Side-chain recognition between a minibinder and a bacterial nucleotidyltransferase domain

The target is a bacterial polymerase beta nucleotidyltransferase domain-containing protein: MLDKVEDIKLKIANLAEKYNLTLVILYGSQASGEVRKESDIDIAVLGARPIPLEQLIDLNNEFAELFKVSEIDVKSLHNTNFLFRYQVMSKGVLLYGKSYAYNTFKSYAFRDYHDSQDLLRLKEVFIKKRLQNLGV

The starting binder has 63 residues in three helices: SEEERRERRLEAYAIIAAIAAINAGLETDEELFAVVYKTGEILGLSEEEAEEFAERFVEERNQ

The two are predicted to dock like this:
């Protein structure tokens, strides 16, 4: 069966192999269903190894050409903060990658997010105790 | 042209939505129609425009 969807799906897989990617995820307003007429297509990628900036620039150009749209924003999931990872994984949709790799990364993103909330709550308690000791 | 750009964006979003649906195990013509129809509605198509778009998209996929 040859059609435009299967052709694009194959091209995404070929790009992922070329750049050694393990996950390609659509996120942002398109993934959430809150697409605006002029919003960018936001893509997050994960590689087997951290992805050099020059390769991210190349990926950005290749995805823009593939979808024939003027604005694509490709970001790496490597070396990112837990809030960004949570944002991507909570509402993102999988374009390429193995289900177990996707679910594993999602689990880590959610765990890291929830662990950070516990830390923030502890900091609030400590600050309140300090203010109480000062009489404010 | 602006109309050509609008059509390219609509097609791009529909293809992406279809890929995501297929990756989630939704592959029947009826399921893909529903996904593409919803994509058209989100992008501002009228009900009649979204139906025509989704019918054309599914028909082109099968050819």
């Amino acid at each position: 069966m040859l059609d435009k969807v299967e052709d694009i799906k194959l091209k995404i897989a070929n790009l992922a192999e070329k750049y050694n990617l393990t996950l390609v995820i659509l996120y942002g307003s398109q993934a959430s269903g809150e697409v605006r007429k002029e919003s960018d297509i936001d893509i997050a990628v994960l590689g087997a190894r951290p992805i050099p900036l020059e390769q991210l620039i190349d990926l950005n150009n290749e995805f823009a050409e593939l979808f024939k749209v003027s604005e694509i924003d490709v970001k790496s999931l490597h070396n990112t903060n837990f809030l960004f990872r949570y944002q991507v994984m909570s509402k993102g949709v999988l374009l390429y990658g193995k289900s177990y790799a996707y679910n594993t990364f999602k689990s880590y993103a959610f765990r890291d997010y929830h662990d950070s909330q516990d830390l923030l709550r502890l900091k609030e308690v400590f600050i309140k105790k300090r203010l109480q000791n000062l009489g404010v | 042209s602006e109309e050509e750009r609008r059509e390219r964006r609509l097609e791009a979003y529909a293809i992406i939505a279809a890929i995501a649906a297929i990756n989630a195990g939704l592959e029947t013509d009826e399921e893909l129609f529903a996904v593409v129809y919803k994509t058209g509605e989100i992008l501002g198509l009228s009900e009649e425009e979204a139906e025509e778009f989704a019918e054309r998209f599914v028909e082109e996929r099968n050819q």

The target site combines strand residues (L26, I41, V93, L94, L95), helical residues (V5, I8, K9, F67) and loops bearing K37, D40 and K68. Every structure and binding effect described here is computed rather than measured. Each round mutates the template, meaning the best binder so far, and is judged against it.

If R8Q is applied to the binder, predicted binding stays flat. This helix 1 arginine only grazes target K68 and V69, and glutamine is similarly peripheral, so the charge seems to matter little here.

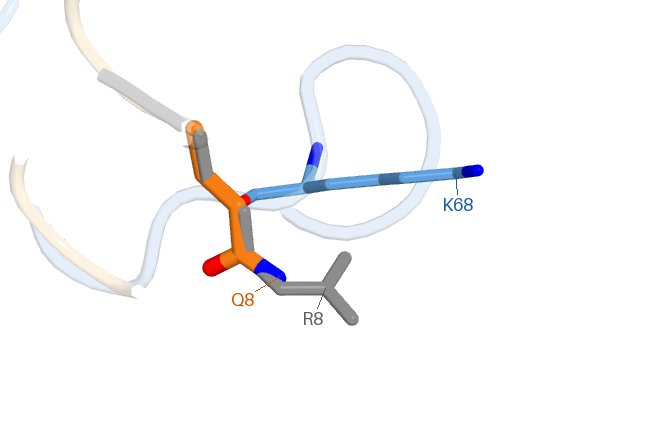
R8Q beside target K68, with the old side chain gray, the new one orange and the target blue. Dashes in these pictures mark polar contacts in a single prediction; the text goes by what most predictions agree on, which may be fewer bonds.

The predicted verdict on I19V, in helix 1, is no real change. The shorter valine keeps target K9 and L95 but loses I8. The binder shifts, and new contacts from its I22 and K38 may compensate.

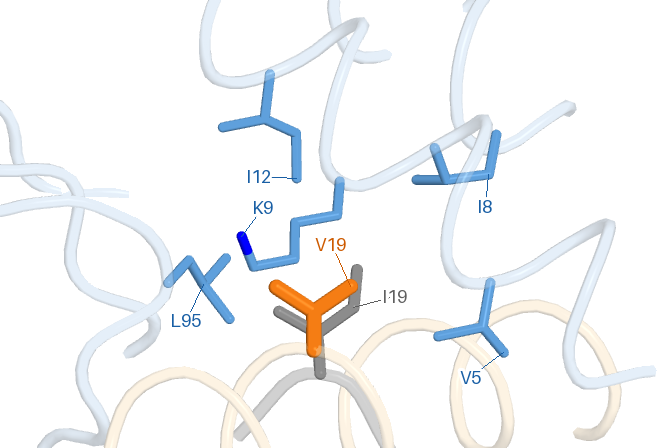
I19V among target V5, I8, K9, I12 and L95.

With E60D, the binder is expected to grip about as well as before. In helix 3, a glancing contact with target D3 gives way to packing against M1, and binder R9 gains a salt bridge to target E71, without evident benefit.

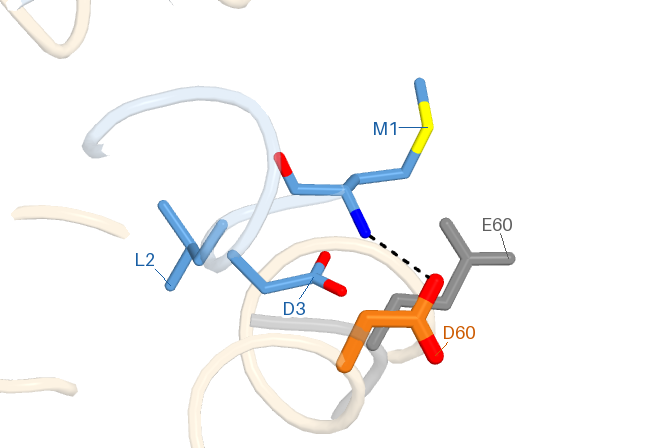
E60D near target M1, L2 and D3.

The computed outcome for R61Y is a gain, and it becomes the template. This helix 3 position gives up a salt bridge to target D3, and tyrosine merely brushes L2. The benefit may come from the accompanying shift, which brings binder K38 against target K91 and the backbone of G92.

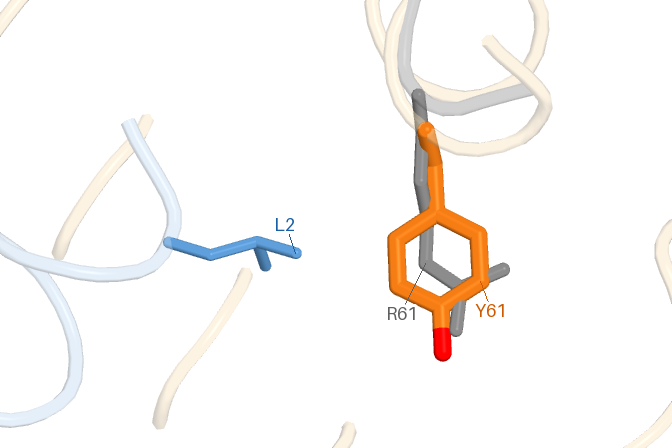
R61Y near target L2, with the old binder laid onto the new pose.

If I19L is applied, predicted binding rises, and the mutation is kept. Isoleucine meets target I8, K9 and L95, whereas leucine meets K9, I12 and F67. Branching farther from the backbone may suit this hydrophobic patch in the present pose.

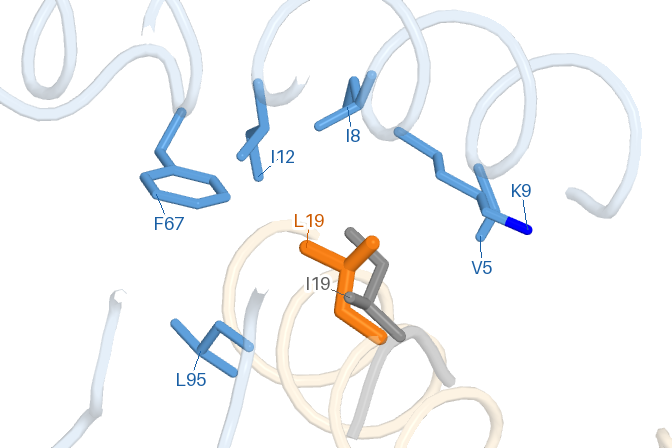
I19L among target I8, K9, I12, F67 and L95.

The verdict on L43N is weaker predicted binding. In helix 2, leucine rests against target L26 and I41, while asparagine hydrogen-bonds to Q30 in a shifted pose. In this template, the polar bond apparently fails to repay the lost nonpolar packing.

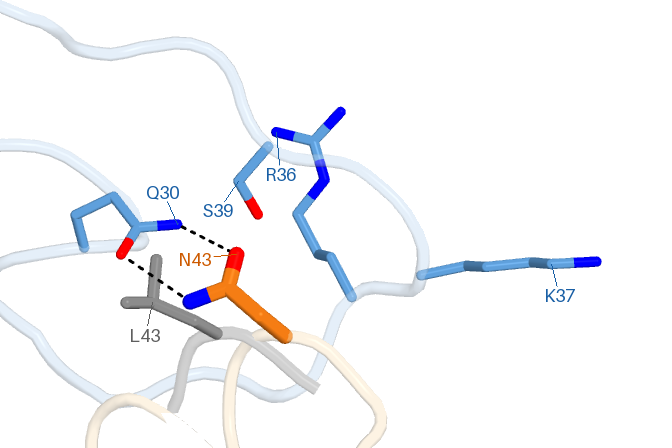
L43N near target Q30, R36, K37 and S39, with the old binder laid onto the new pose.

With L43K, the binder is predicted to grip far worse. Burying a charge against target L26 and I41 would plausibly be costly, but the complex cannot be modelled reliably, so lysine's contacts are unknown.

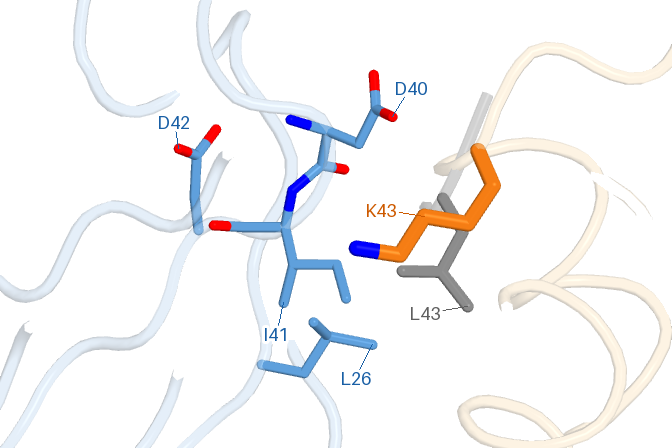
L43K laid onto the earlier pose, near target L26, D40, I41 and D42.

The computed outcome for T39V is a wash, so threonine stays. In helix 2, valine turns marginal contacts with target L26 and V93 into real packing, but binder A20 loses its contact with V93, perhaps cancelling the benefit.

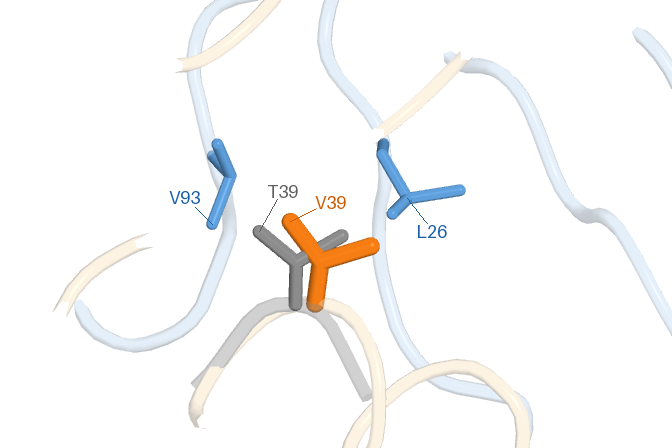
T39V beside target L26 and V93.

If A20G is applied, predicted binding falls sharply. The alanine methyl in helix 1 sits against target V93, which glycine hardly reaches, and binder I16, L19 and I42 also lose contacts. This template's packing seems to depend on that methyl, and glycine may also loosen the helix.

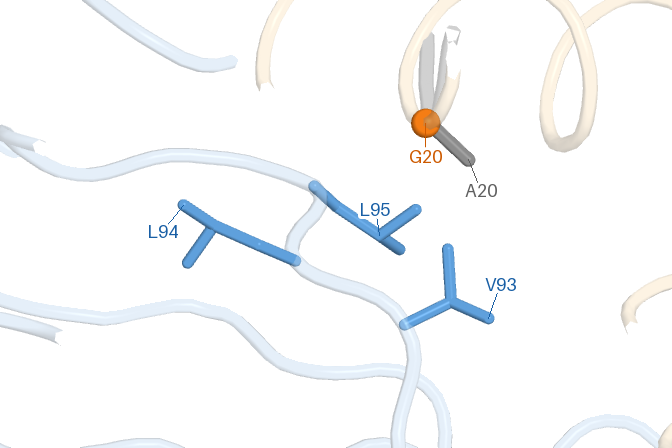
A20G opposite target V93, L94 and L95.

The verdict on L19I/A20G/I22Q/L43N is improved predicted binding, and all four enter the template. Binder I19 returns to target I8, K9 and L95, while G20 only skims the V93 strand. Binder Q22 hydrogen-bonds to target E6 and K9, where isoleucine made little contact, and N43 trades target L26 and I41 for a bond to Q30. Two of these mutations are harmful alone and a third reverses a gain. The new polar bonds and shifted pose may change what those positions need, but no single mutation can take the credit.

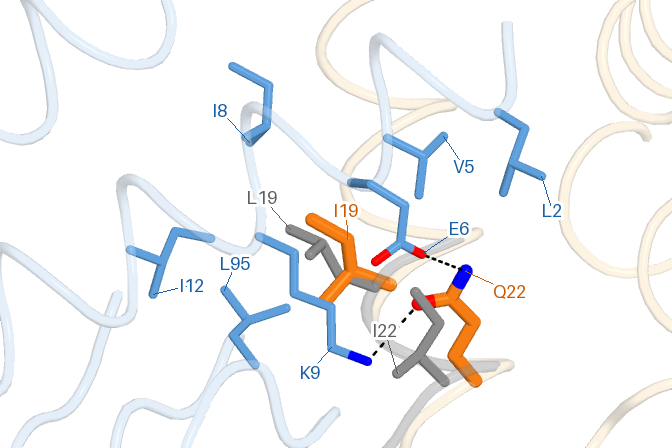
L19I and I22Q near target E6, I8, K9 and L95.

With I42L/F57W, the modelled grip is far worse. Leucine in helix 2 keeps isoleucine's contacts with target Q30 and G33, and tryptophan in helix 3 keeps target M1 and adds V5. The contacts do not explain so large a loss.

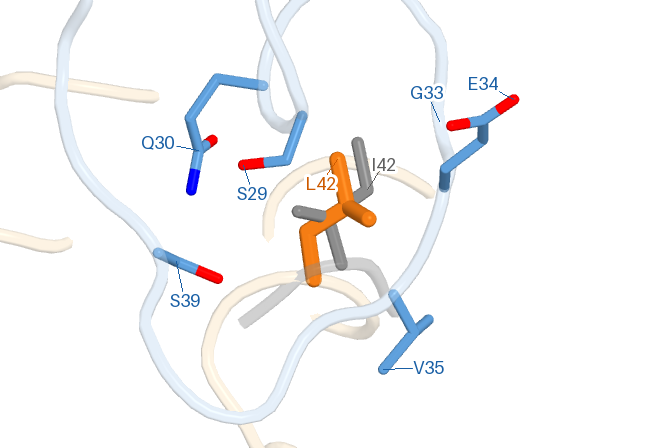
I42L near target Q30, G33 and V35.

The predicted outcome for I42T is neutral. Threonine retains target Q30 and G33 and adds V35, suggesting that this part of the site tolerates a smaller, more polar side chain.

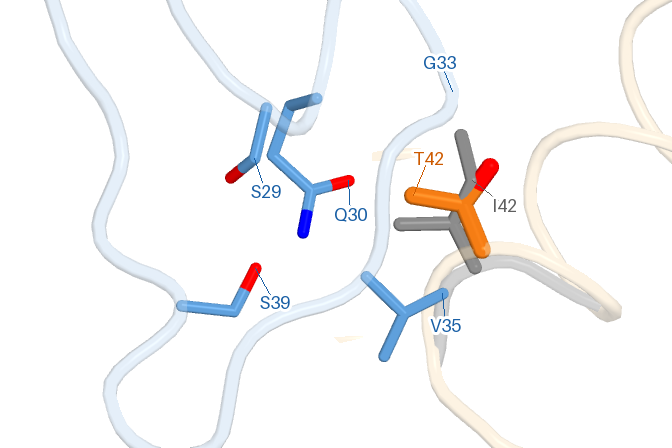
I42T near target Q30, G33 and V35.

If V36A/T39V is applied, computed binding goes up, and the pair is carried forward. Binder position 36, in helix 2, makes no lasting target contact before or after, while V39 reaches target L26, which threonine did not. The pose shifts, and binder R9 forms a salt bridge with target D40. Since T39V alone was neutral earlier, the gain may depend on V36A or on the changed template.

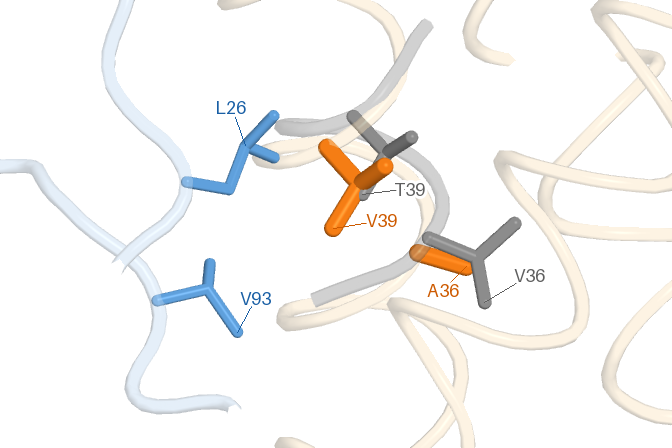
V36A/T39V with target L26 and V93, the old binder laid onto the new pose.

The verdict on S1Q/R8S/Y13F/V58K is weaker predicted binding. Binder positions 1 and 58 have no steady target contact in either form. Serine loses arginine's hydrogen bond to the backbone of target K68. Phenylalanine, lacking the hydroxyl, loses tyrosine's bond to the backbone of target D40 and most of its contact with I41. Binder K38 also lets go of target K91 and G92. These losses plausibly share the blame.

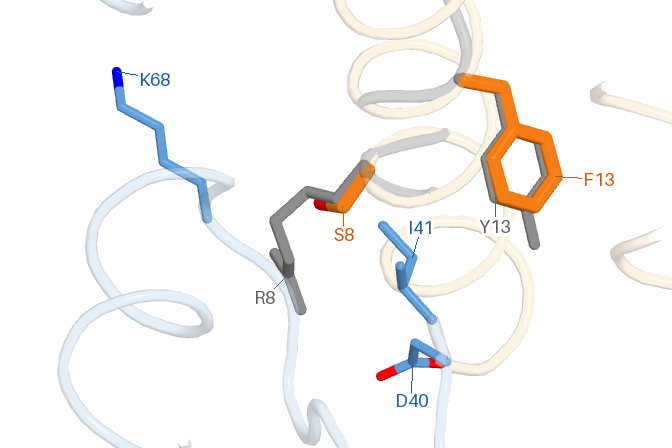
Y13F and R8S near target D40, I41 and K68.

With A21V, the expected grip is about the same. Neither side chain at this helix 1 position engages the target. Elsewhere, new helix 3 contacts with target M1 may offset those lost by binder K38.

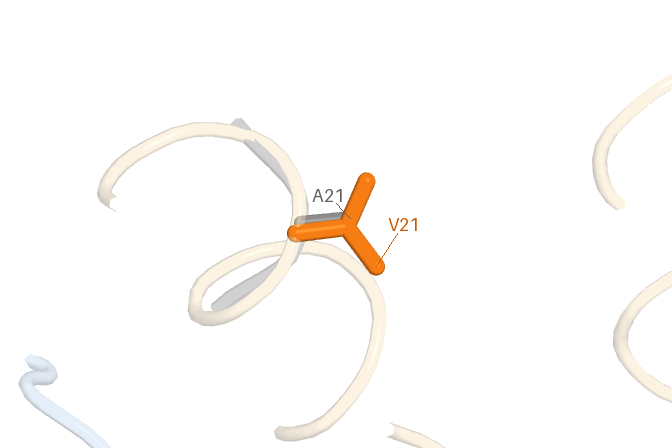
A21V, with no target residue close enough to draw.

The computed outcome for V35M is a gain, and it joins the template. Valine in helix 2 has no stable target partner, whereas methionine lies against target V93. Its longer, flexible side chain probably spans a gap and extends the hydrophobic interface.

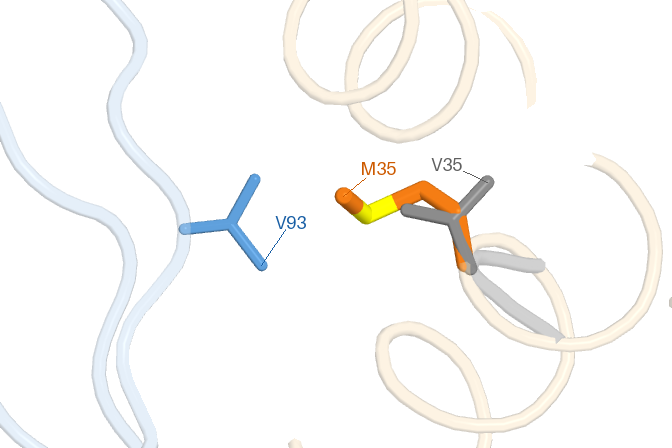
V35M beside target V93.

If N23L is applied, predicted binding holds level. Asparagine in helix 1 touches target L94 and hydrogen-bonds to its backbone, while leucine lies against both L94 and L95. Added nonpolar contact appears to make up for the bond.

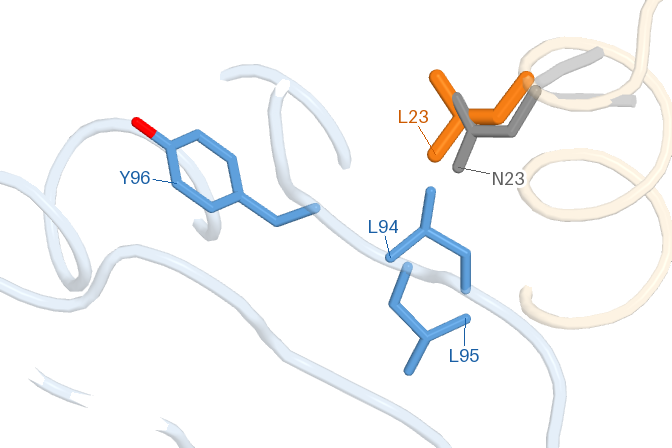
N23L beside target L94, L95 and Y96.

The verdict on R9K is steady predicted binding. Lysine preserves both the packing and the salt bridge from helix 1 to target D40, suggesting that either positive side chain serves.

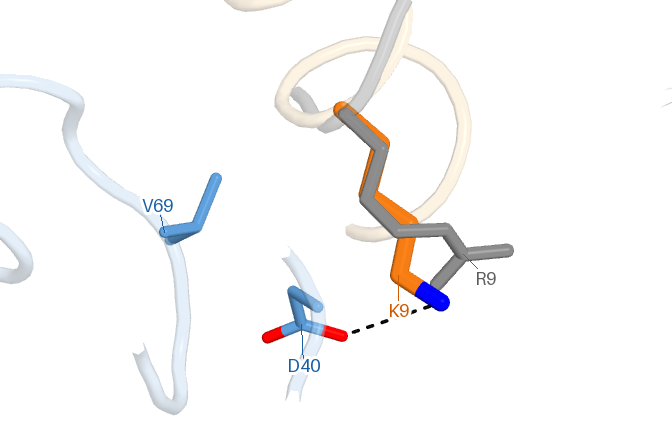
R9K near target D40 and V69.

With R8Q/Q22W/K38W/Y61W, the binder is predicted to hold far more weakly. Binder Q8 loses the backbone bond to target K68, and W22 replaces a hydrogen bond to target K9 with packing. Binder W38 bonds to the backbone of target K91 instead of G92 and loses V93, while W61 meets target L2 as tyrosine did. Lost polar bonds and added bulk may both contribute, but their effects cannot be separated.

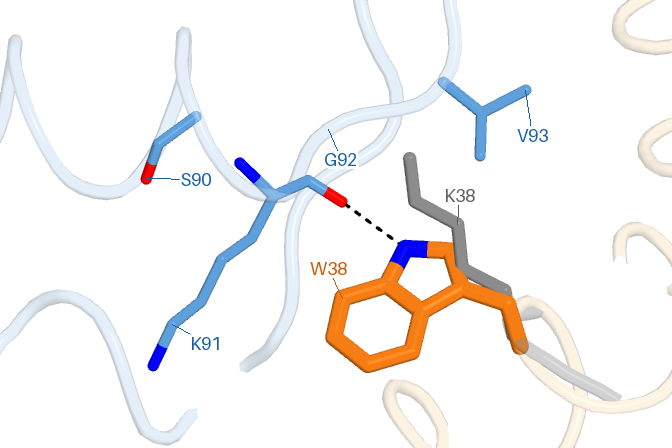
K38W near target S90, K91, G92 and V93.

The best design is therefore the template established by V35M. It differs from the start by A20G/I22Q/V35M/V36A/T39V/L43N/R61Y and is predicted to bind far better, with a confidently modelled interface.

Its sequence is: SEEERRERRLEAYAIIAAIGAQNAGLETDEELFAMAYKVGEINGLSEEEAEEFAERFVEEYNQ

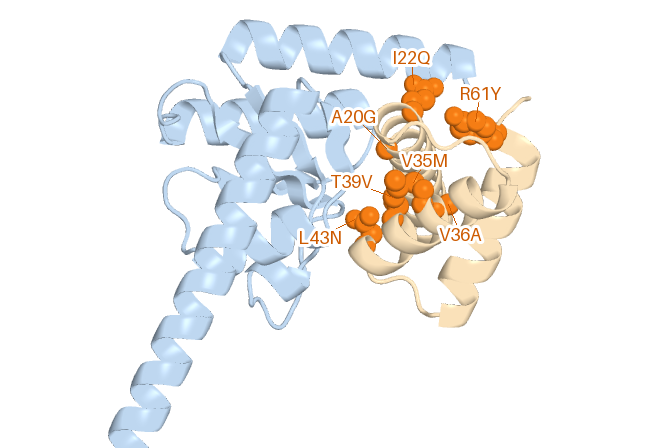
The final complex, with the target pale blue, the binder pale orange and side chains that differ from the start as orange spheres.

The predictions favor a binder with a hydrophobic face spread across two helices. On helix 1, A12, I15, I16, A18 and I19 cover the target's helical patch and adjoining strands, with I16 meeting target L26, I41, F67 and L95. On helix 2, a long nonpolar side chain at 35 reaches target V93, while V39 and I42 cover target L26.

Around this face, the models favor polar partners: a positive charge at binder 9 for target D40, glutamine at 22 for target K9, and backbone hydrogen bonds from binder R8, Y13 and K38. Binder position 23 accepts asparagine or leucine. The predictions argue against lysine at 43, against removing several backbone bonds together, and against the tryptophan-bearing combinations tried. Binder G20 and N43 are favored only as part of the combination that includes I19 and Q22, and should not be borrowed singly.